Biochemist: The surface this binder covers combines a strand, several loops and the edges of nearby helices, with hydrophobic side chains lying among charged ones. It belongs to a DUF3293 domain-containing protein from an unclassified Shewanella, and our sequence may be just one domain.

The target is: MTQITIELWRAYQSSVFLLTQALTPSIDFAIITAANPLGVPHLPGQNRLYDRQLQQDIDELRVPYRRILGASPDLSHVEASWAVILPLAEALDLGRRWQQLAIYYVSGNRLGLFSCSDANSRLDLGAFSERVTLVNELPSYS

The starting design, a 65-residue minibinder, is: MEIKEMKKLYKKGKYASKEEREDFYDFLKEIGEIDDNGELGKLLEWDDEFFKEYKKFLKKKRKKR

Modelled complex:
Amino acid sequence: MTQITIELWRAYQSSVFLLTQALTPSIDFAIITAANPLGVPHLPGQNRLYDRQLQQDIDELRVPYRRILGASPDLSHVEASWAVILPLAEALDLGRRWQQLAIYYVSGNRLGLFSCSDANSRLDLGAFSERVTLVNELPSYS
Amino acid sequence: MEIKEMKKLYKKGKYASKEEREDFYDFLKEIGEIDDNGELGKLLEWDDEFFKEYKKFLKKKRKKR
Repeated sequence: MTQITIELWRAYQSSVFLLTQALTPSIDFAIITAANPLGVPHLPGQNRLYDRQLQQDIDELRVPYRRILGASPDLSHVEASWAVILPLAEALDLGRRWQQLAIYYVSGNRLGLFSCSDANSRLDLGAFSERVTLVNELPSYS
Repeated sequence: MEIKEMKKLYKKGKYASKEEREDFYDFLKEIGEIDDNGELGKLLEWDDEFFKEYKKFLKKKRKKR
């Protein structure tokens, strides 16, 4: 079982998000990526393949979803992700299926960070809306 | 199901069944909230009126059977 390093856990806590249109604060959703399984950097082409495959899995669940980017605060690191209207337990299962160490979950505009391997490892990161930047076009993430 | 309760559950992603997920997905596509790429585009307010329209959609879908 892969443990999240202290450095990576801290990096996850500082994430910001890019969207082209706001999400309403009353809707609960997960933010999940397929990039860099187990926190191991992969080539951009491989991560794009994983991203499309994750999208296919989400589409088969027949839940609403939208593109969102997770990013470092300075935008030096940008990662393709999906905002998915899905219960927390199912979102954690999906994160584990895609070998992700953690996912985000937004409930009532509260942003949570959740370990995929230990559901009791969770952290409240405050208001999701304060971490969102609305952009006209999403930047390149490859 | 009452609209108040439906509103509470659907906003939390707590659809009761796979069939309900499919129905709601089809509704979102019909009203243009899901675009041709399968993604949520413009998001309407999911209020009482929204779910009244969803119930009408379900009624219409049952008649086609």

Structural biologist: Every structure and binding effect we discuss is computed, not measured.

Biochemist: Is binding worse or better with the binder's arginine 21 changed to alanine?

Structural biologist: Far worse, by prediction. From the binder's second helix, Arg21 lies against the target's Arg62 and Val63 and forms a salt bridge with its Glu90. Alanine has neither the reach nor the charge, and keeps no steady contact.

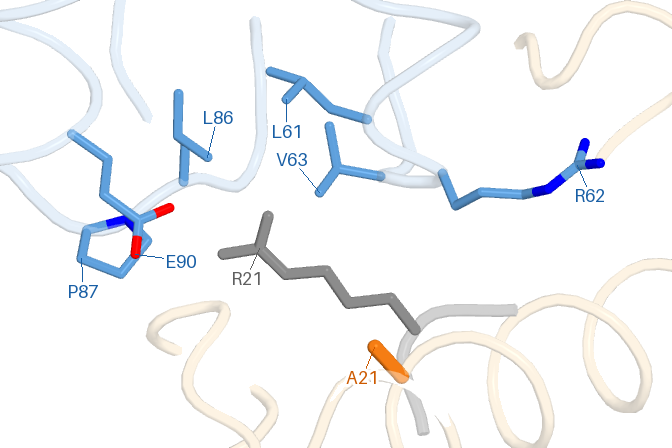
Arginine 21 to alanine near the target's Arg62, Val63 and Glu90, with the old side chain gray, the new one orange and target residues blue. Only one of the repeated predictions is pictured each time, with dashes for its possible hydrogen bonds; the text counts only contacts that most of the models share.

Biochemist: Suppose we change leucine 28 to alanine, in the same helix. What happens?

Structural biologist: Binding would probably weaken. Leu28 rests on the target's Pro64, a hydrophobic contact that alanine cannot maintain. New contacts appear, including the binder's Ile34 on that proline and a salt bridge from its Lys12 to the target's Asp28, but apparently they don't compensate.

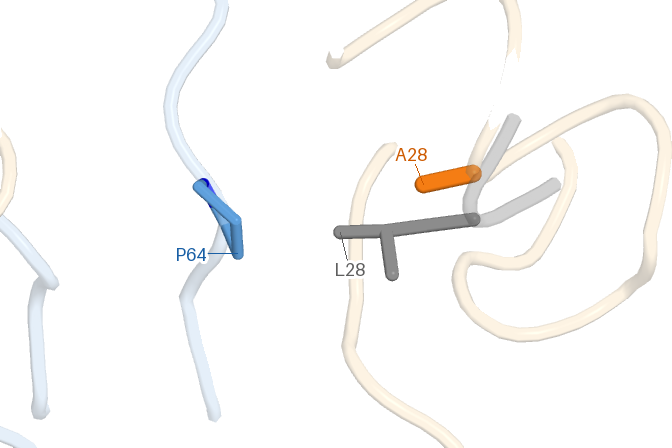
Leucine 28 to alanine beside the target's Pro64.

Biochemist: Is arginine 21 to threonine a favourable change?

Structural biologist: No, it is predicted to be strongly unfavourable. The variant cannot be placed on the target with confidence, so I can't describe its contacts. Threonine is polar, but presumably a short, neutral side chain cannot replace the bridge to the target's Glu90.

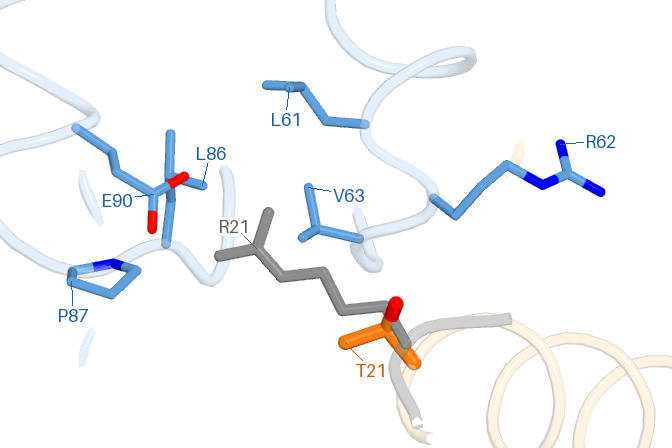
Arginine 21 to threonine, overlaid on the earlier pose, near the target's Arg62, Val63 and Glu90.

Biochemist: What does tyrosine 25 to phenylalanine, also in the second helix, do to binding?

Structural biologist: Predicted binding becomes stronger, and this is now the working design. Removing the hydroxyl costs a hydrogen bond to the target's Asp59, but the ring stays on Arg62 and also meets Val63. The binder's Asp26 gains a salt bridge to that arginine, while its Ile34 and Asn37 settle against the target's Pro64 and Asp59. I infer that the better overall fit outweighs one hydrogen bond.

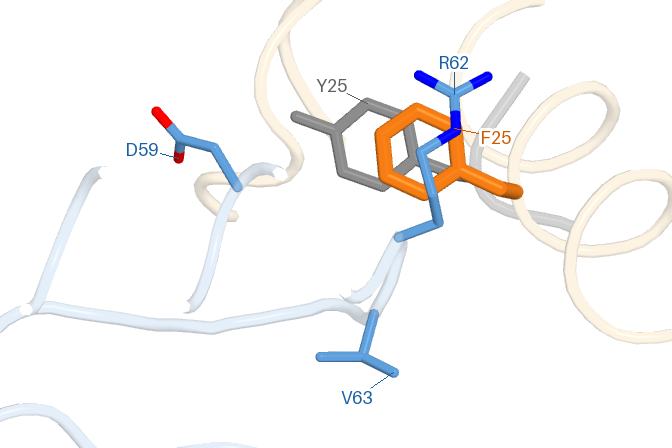
Tyrosine 25 to phenylalanine with the target's Asp59, Arg62 and Val63.

Biochemist: Does the leucine 40 to isoleucine variant outperform the working design?

Structural biologist: No, they are predicted to perform alike, so leucine stays. Either residue, in this binder loop, covers the target's Pro64, Tyr65 and Arg66 and makes a backbone hydrogen bond with Tyr65. A similarly sized aliphatic group seems sufficient, even though the binder's Leu43 and Trp46 each lose a hydrophobic contact.

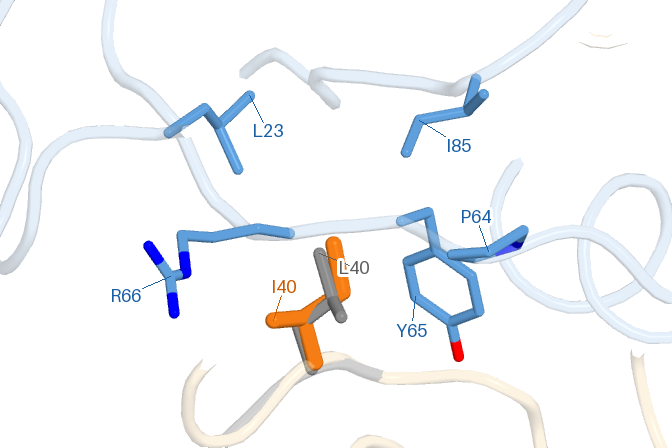
Leucine 40 to isoleucine against the target's Pro64, Tyr65 and Arg66.

Biochemist: In the first helix, is binding worse or better with lysine 11 to serine?

Structural biologist: Neither; the prediction is about the same, and we keep lysine. Serine gives up a hydrogen bond to the target's Ser26 and packing against Ser26 and Ile27. The backbone hydrogen bond with the target's Asp28 survives, suggesting the side chain adds little.

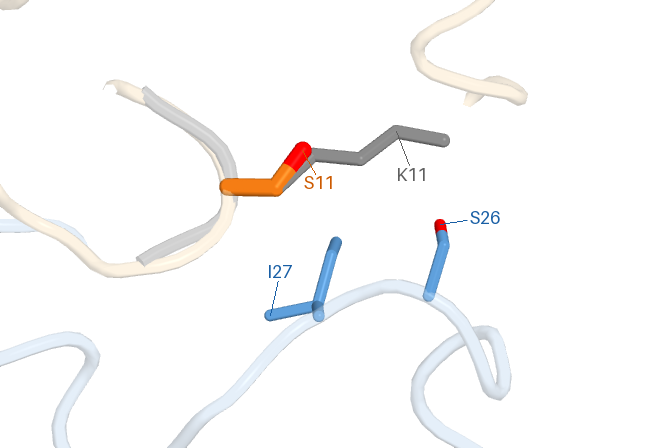
Lysine 11 to serine beside the target's Ser26 and Ile27.

Biochemist: Suppose we introduce glycine 13 to glutamate in the following loop?

Structural biologist: Binding would probably weaken. Glycine only grazes the target's Ile85 and Pro87, whereas glutamate sits against Pro87, and the binder's Arg21 loses its packing on the target's Arg62. A charge may be unwelcome on that nonpolar patch, or the loop may need glycine's flexibility.

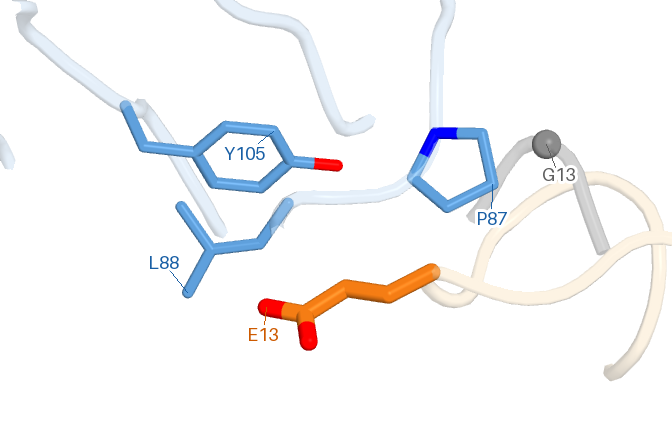
Glycine 13 to glutamate near the target's Pro87, with the earlier binder overlaid on the new pose.

Biochemist: Is leucine 40 to tyrosine favourable?

Structural biologist: No, it is computed to be unfavourable. Tyrosine keeps the backbone bond with the target's Tyr65, still lies against Tyr65 and Arg66, and adds a hydrogen bond from its backbone to Arg66. But it leaves the target's Pro64, which both leucine and isoleucine cover. The large polar ring probably fits less well.

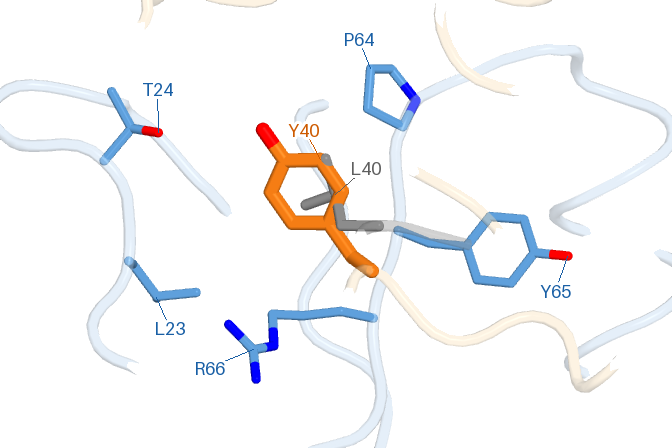
Leucine 40 to tyrosine with the target's Pro64, Tyr65 and Arg66.

Biochemist: What is the consequence of glycine 38 to valine, in the same loop?

Structural biologist: Predicted binding becomes much weaker. Gly38 makes a backbone hydrogen bond with the target's Tyr65, which valine merely brushes. The binder's Asn37 and Glu39 lose their packing, and its Asp26 loses the bridge to the target's Arg62. A branched side chain probably prevents the close approach or backbone shape that glycine allows.

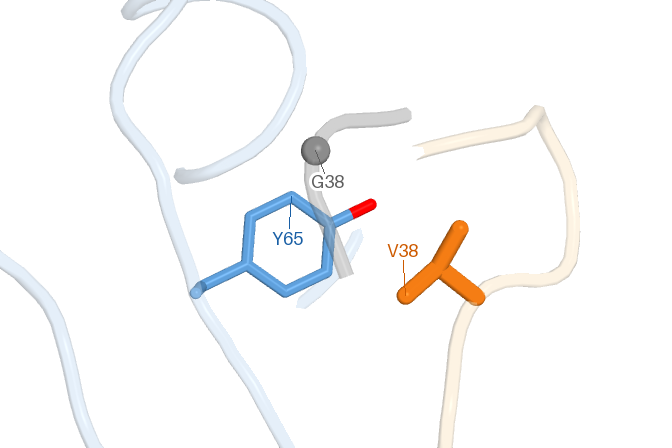
Glycine 38 to valine beside the target's Tyr65, with the earlier binder overlaid on the new pose.

Biochemist: Next door, does asparagine 37 to histidine outperform the working design?

Structural biologist: No, the predictions are alike, and asparagine stays. Both rest against the target's Asp59, and histidine adds a hydrogen bond to it. That bond may gain little over the ones both groups could make with water.

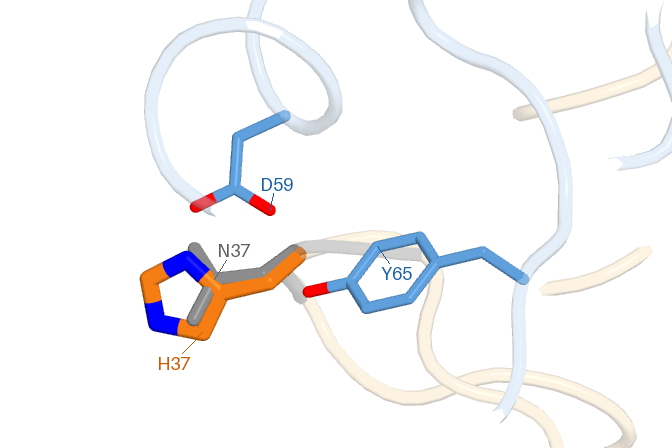
Asparagine 37 to histidine near the target's Asp59 and Tyr65.

Biochemist: Is binding worse or better with lysine 12 to asparagine, just after the first helix?

Structural biologist: Worse, as modelled. Both touch the target's Asp28, but asparagine offers that acid no positive charge, which is my likeliest explanation. Contacts also shuffle: the target's Ser26 takes a hydrogen bond from the binder's Glu45 in place of its Lys11.

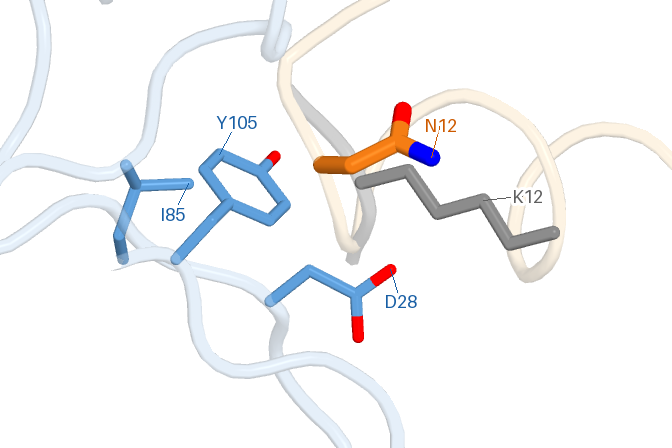
Lysine 12 to asparagine near the target's Asp28 and Ile85.

Biochemist: Suppose we change lysine 11 to alanine?

Structural biologist: Probably little change at all, so it isn't adopted. Like serine, alanine loses the side-chain contacts with the target's Ser26 and Ile27 and keeps the backbone bond with Asp28. Even a polar group appears unnecessary here.

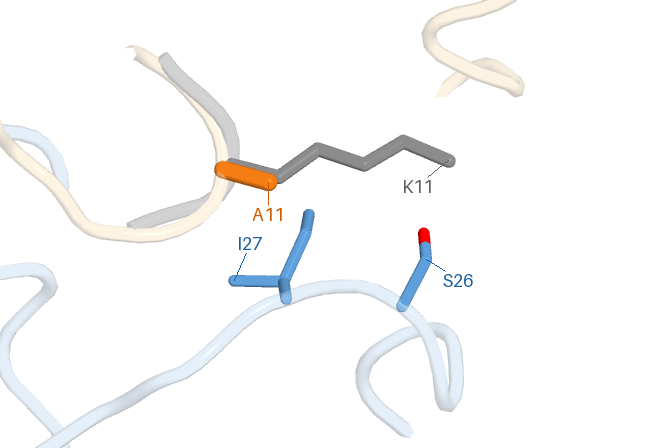
Lysine 11 to alanine beside the target's Ser26 and Ile27.

Biochemist: Is arginine 21 to valine favourable?

Structural biologist: No, predicted binding is far worse, with no reliable placement on the target. In the working design, Arg21 also hydrogen-bonds to the backbone of the target's Leu61. Valine can supply neither that bond nor the bridge to Glu90. Taken with alanine and threonine, this suggests that length, charge or both are needed.

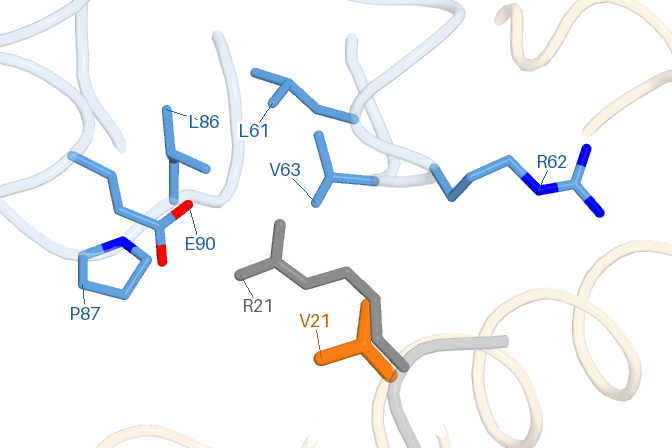
Arginine 21 to valine, overlaid on the earlier pose, near the target's Leu61, Arg62, Val63 and Glu90.

Biochemist: What consequence does leucine 43 to tyrosine have?

Structural biologist: Modelled binding becomes much weaker. This loop leucine touches the target's Leu23, while tyrosine moves to Ala22. The binder's Gly41 gains a hydrogen bond to the target's Gln21, but its Gly38 loses the backbone bond with Tyr65, its Asn37 leaves Asp59, and its Glu22 loses a salt bridge to Arg62. The bulkier ring seems to shift the whole loop.

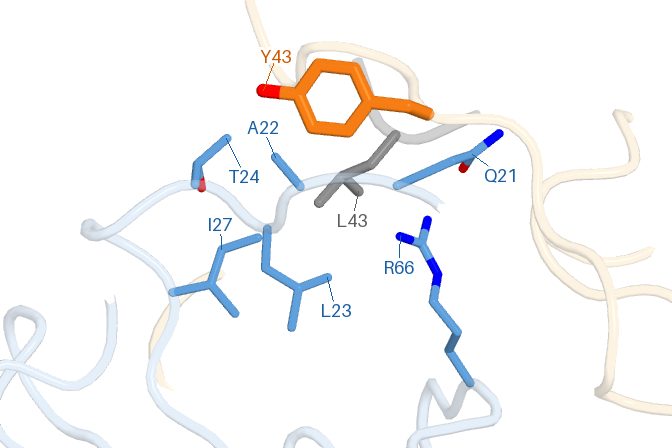
Leucine 43 to tyrosine near the target's Gln21, Ala22 and Leu23.

Biochemist: Further along that loop, does tryptophan 46 to phenylalanine outperform the working design?

Structural biologist: No, it is predicted to underperform badly. Tryptophan spans the target's Ile27 and Ile85, whereas phenylalanine reaches only Ile27. The binder's Ile34 also slips off the target's Pro64, and its Lys11 loses the bond to Ser26. This hydrophobic patch appears to need the larger ring system.

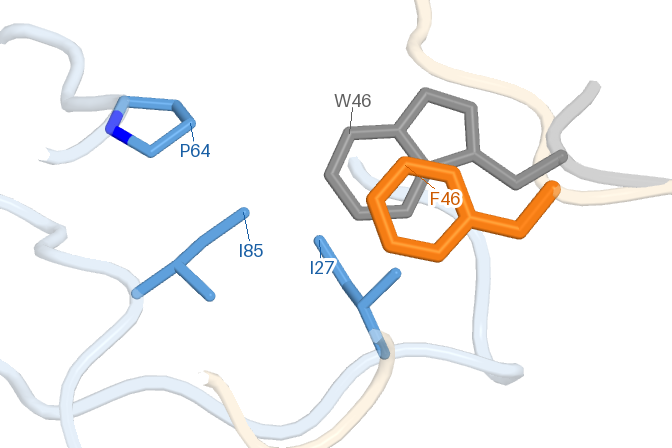
Tryptophan 46 to phenylalanine with the target's Ile27, Pro64 and Ile85.

Biochemist: Is binding worse or better with tyrosine 15 to lysine, in the loop between the first two helices?

Structural biologist: Better, by prediction, and it joins Phe25 in the working design. Tyrosine has no steady contact, and lysine only just reaches the target's Pro87 and Glu90. The binder's Lys12 gains a hydrogen bond to the backbone of the target's Ser26, while its Arg21 loses the bond to Leu61 and its Phe25 leaves Val63. Positive charge near the target's Glu90 may help, but the contacts don't clearly explain the gain.

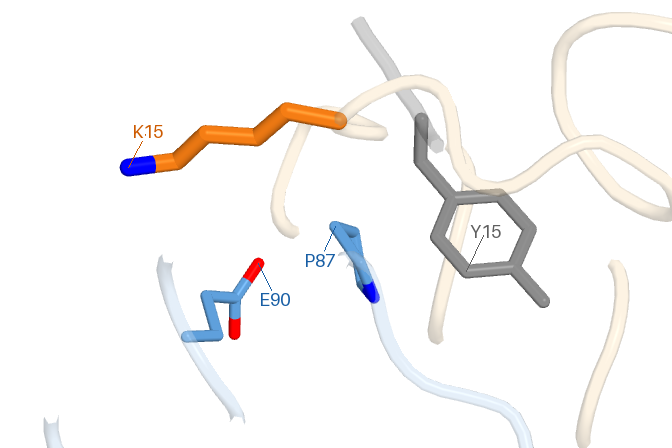
Tyrosine 15 to lysine near the target's Pro87 and Glu90, with the earlier binder overlaid on the new pose.

Biochemist: Suppose we add lysine 29 to valine, in the second helix?

Structural biologist: Binding would probably change very little, so lysine stays. Neither residue has a lasting contact with the target, which presumably explains why losing the charge hardly matters.

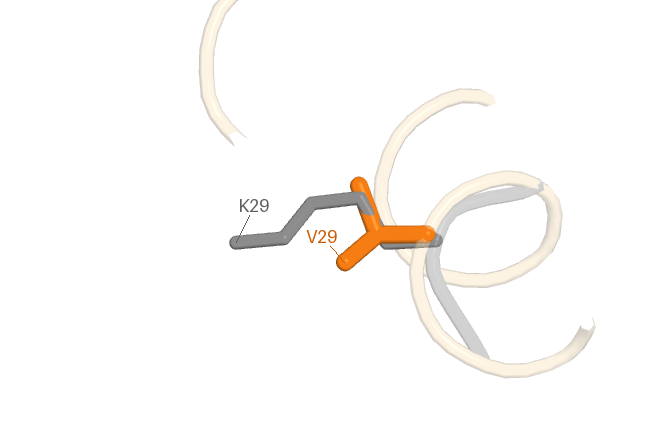
Lysine 29 to valine, with no target residue close enough to draw.

Biochemist: Is lysine 11 to threonine favourable?

Structural biologist: It is predicted to be neutral, and isn't carried forward. Threonine keeps the packing on the target's Ile27 and the backbone bond with Asp28, but lets go of Ser26. The binder's Asp26 also loses its bridge to the target's Arg62. As with serine and alanine, the backbone seems to be what counts.

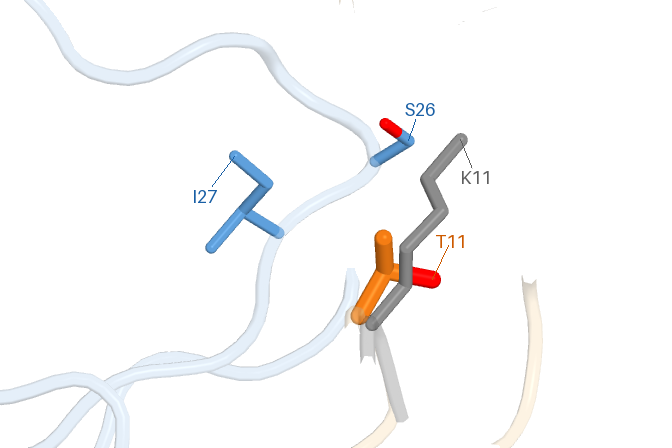
Lysine 11 to threonine beside the target's Ser26 and Ile27.

Biochemist: What does glutamate 39 to methionine do to binding?

Structural biologist: Predicted binding is essentially unchanged, and glutamate stays. Both lie against the target's Tyr65 from the binder's loop, and methionine also reaches Trp82. Methionine generally suits aromatic neighbours, but the extra contact brings no evident benefit.

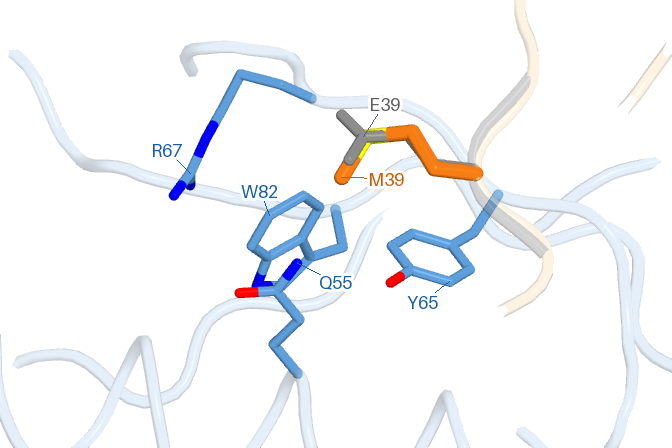
Glutamate 39 to methionine near the target's Tyr65 and Trp82.

Biochemist: Which design is best overall?

Structural biologist: The one carrying tyrosine 25 to phenylalanine and tyrosine 15 to lysine. It is predicted to bind far better than the starting design, with a confidently modelled interface.

Its sequence is: MEIKEMKKLYKKGKKASKEEREDFFDFLKEIGEIDDNGELGKLLEWDDEFFKEYKKFLKKKRKKR

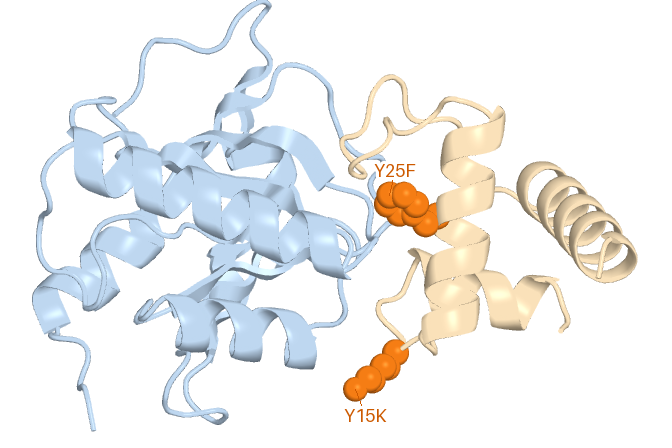
The final complex, with the target pale blue, the binder pale orange, and the changed side chains Lys15 and Phe25 as orange spheres.

Biochemist: So what does this target want from a binder?

Structural biologist: The predictions favour a long, positive arginine at binder position 21, reaching the target's Glu90, and lysines at 12, beside its Asp28, and at 15. They favour phenylalanine at 25 against the target's Arg62, which also pairs with the binder's Glu22 and Asp26. The hydrophobic contacts call for leucine at 28 and leucine or isoleucine at 40 on the target's Pro64, leucine at 43 by its Leu23, and tryptophan at 46 across its Ile27 and Ile85. Glycine at 38 appears to let the loop pair its backbone with the target's Tyr65.

They argue against short side chains at binder positions 21 and 28, a smaller ring at 46, tyrosine at 40 or 43, asparagine at 12, and replacing the glycines at 13 and 38 with glutamate and valine respectively. Positions 11, 29, 37 and 39 tolerate the changes considered, and an extra contact at 37 or 39 does not by itself improve predicted binding.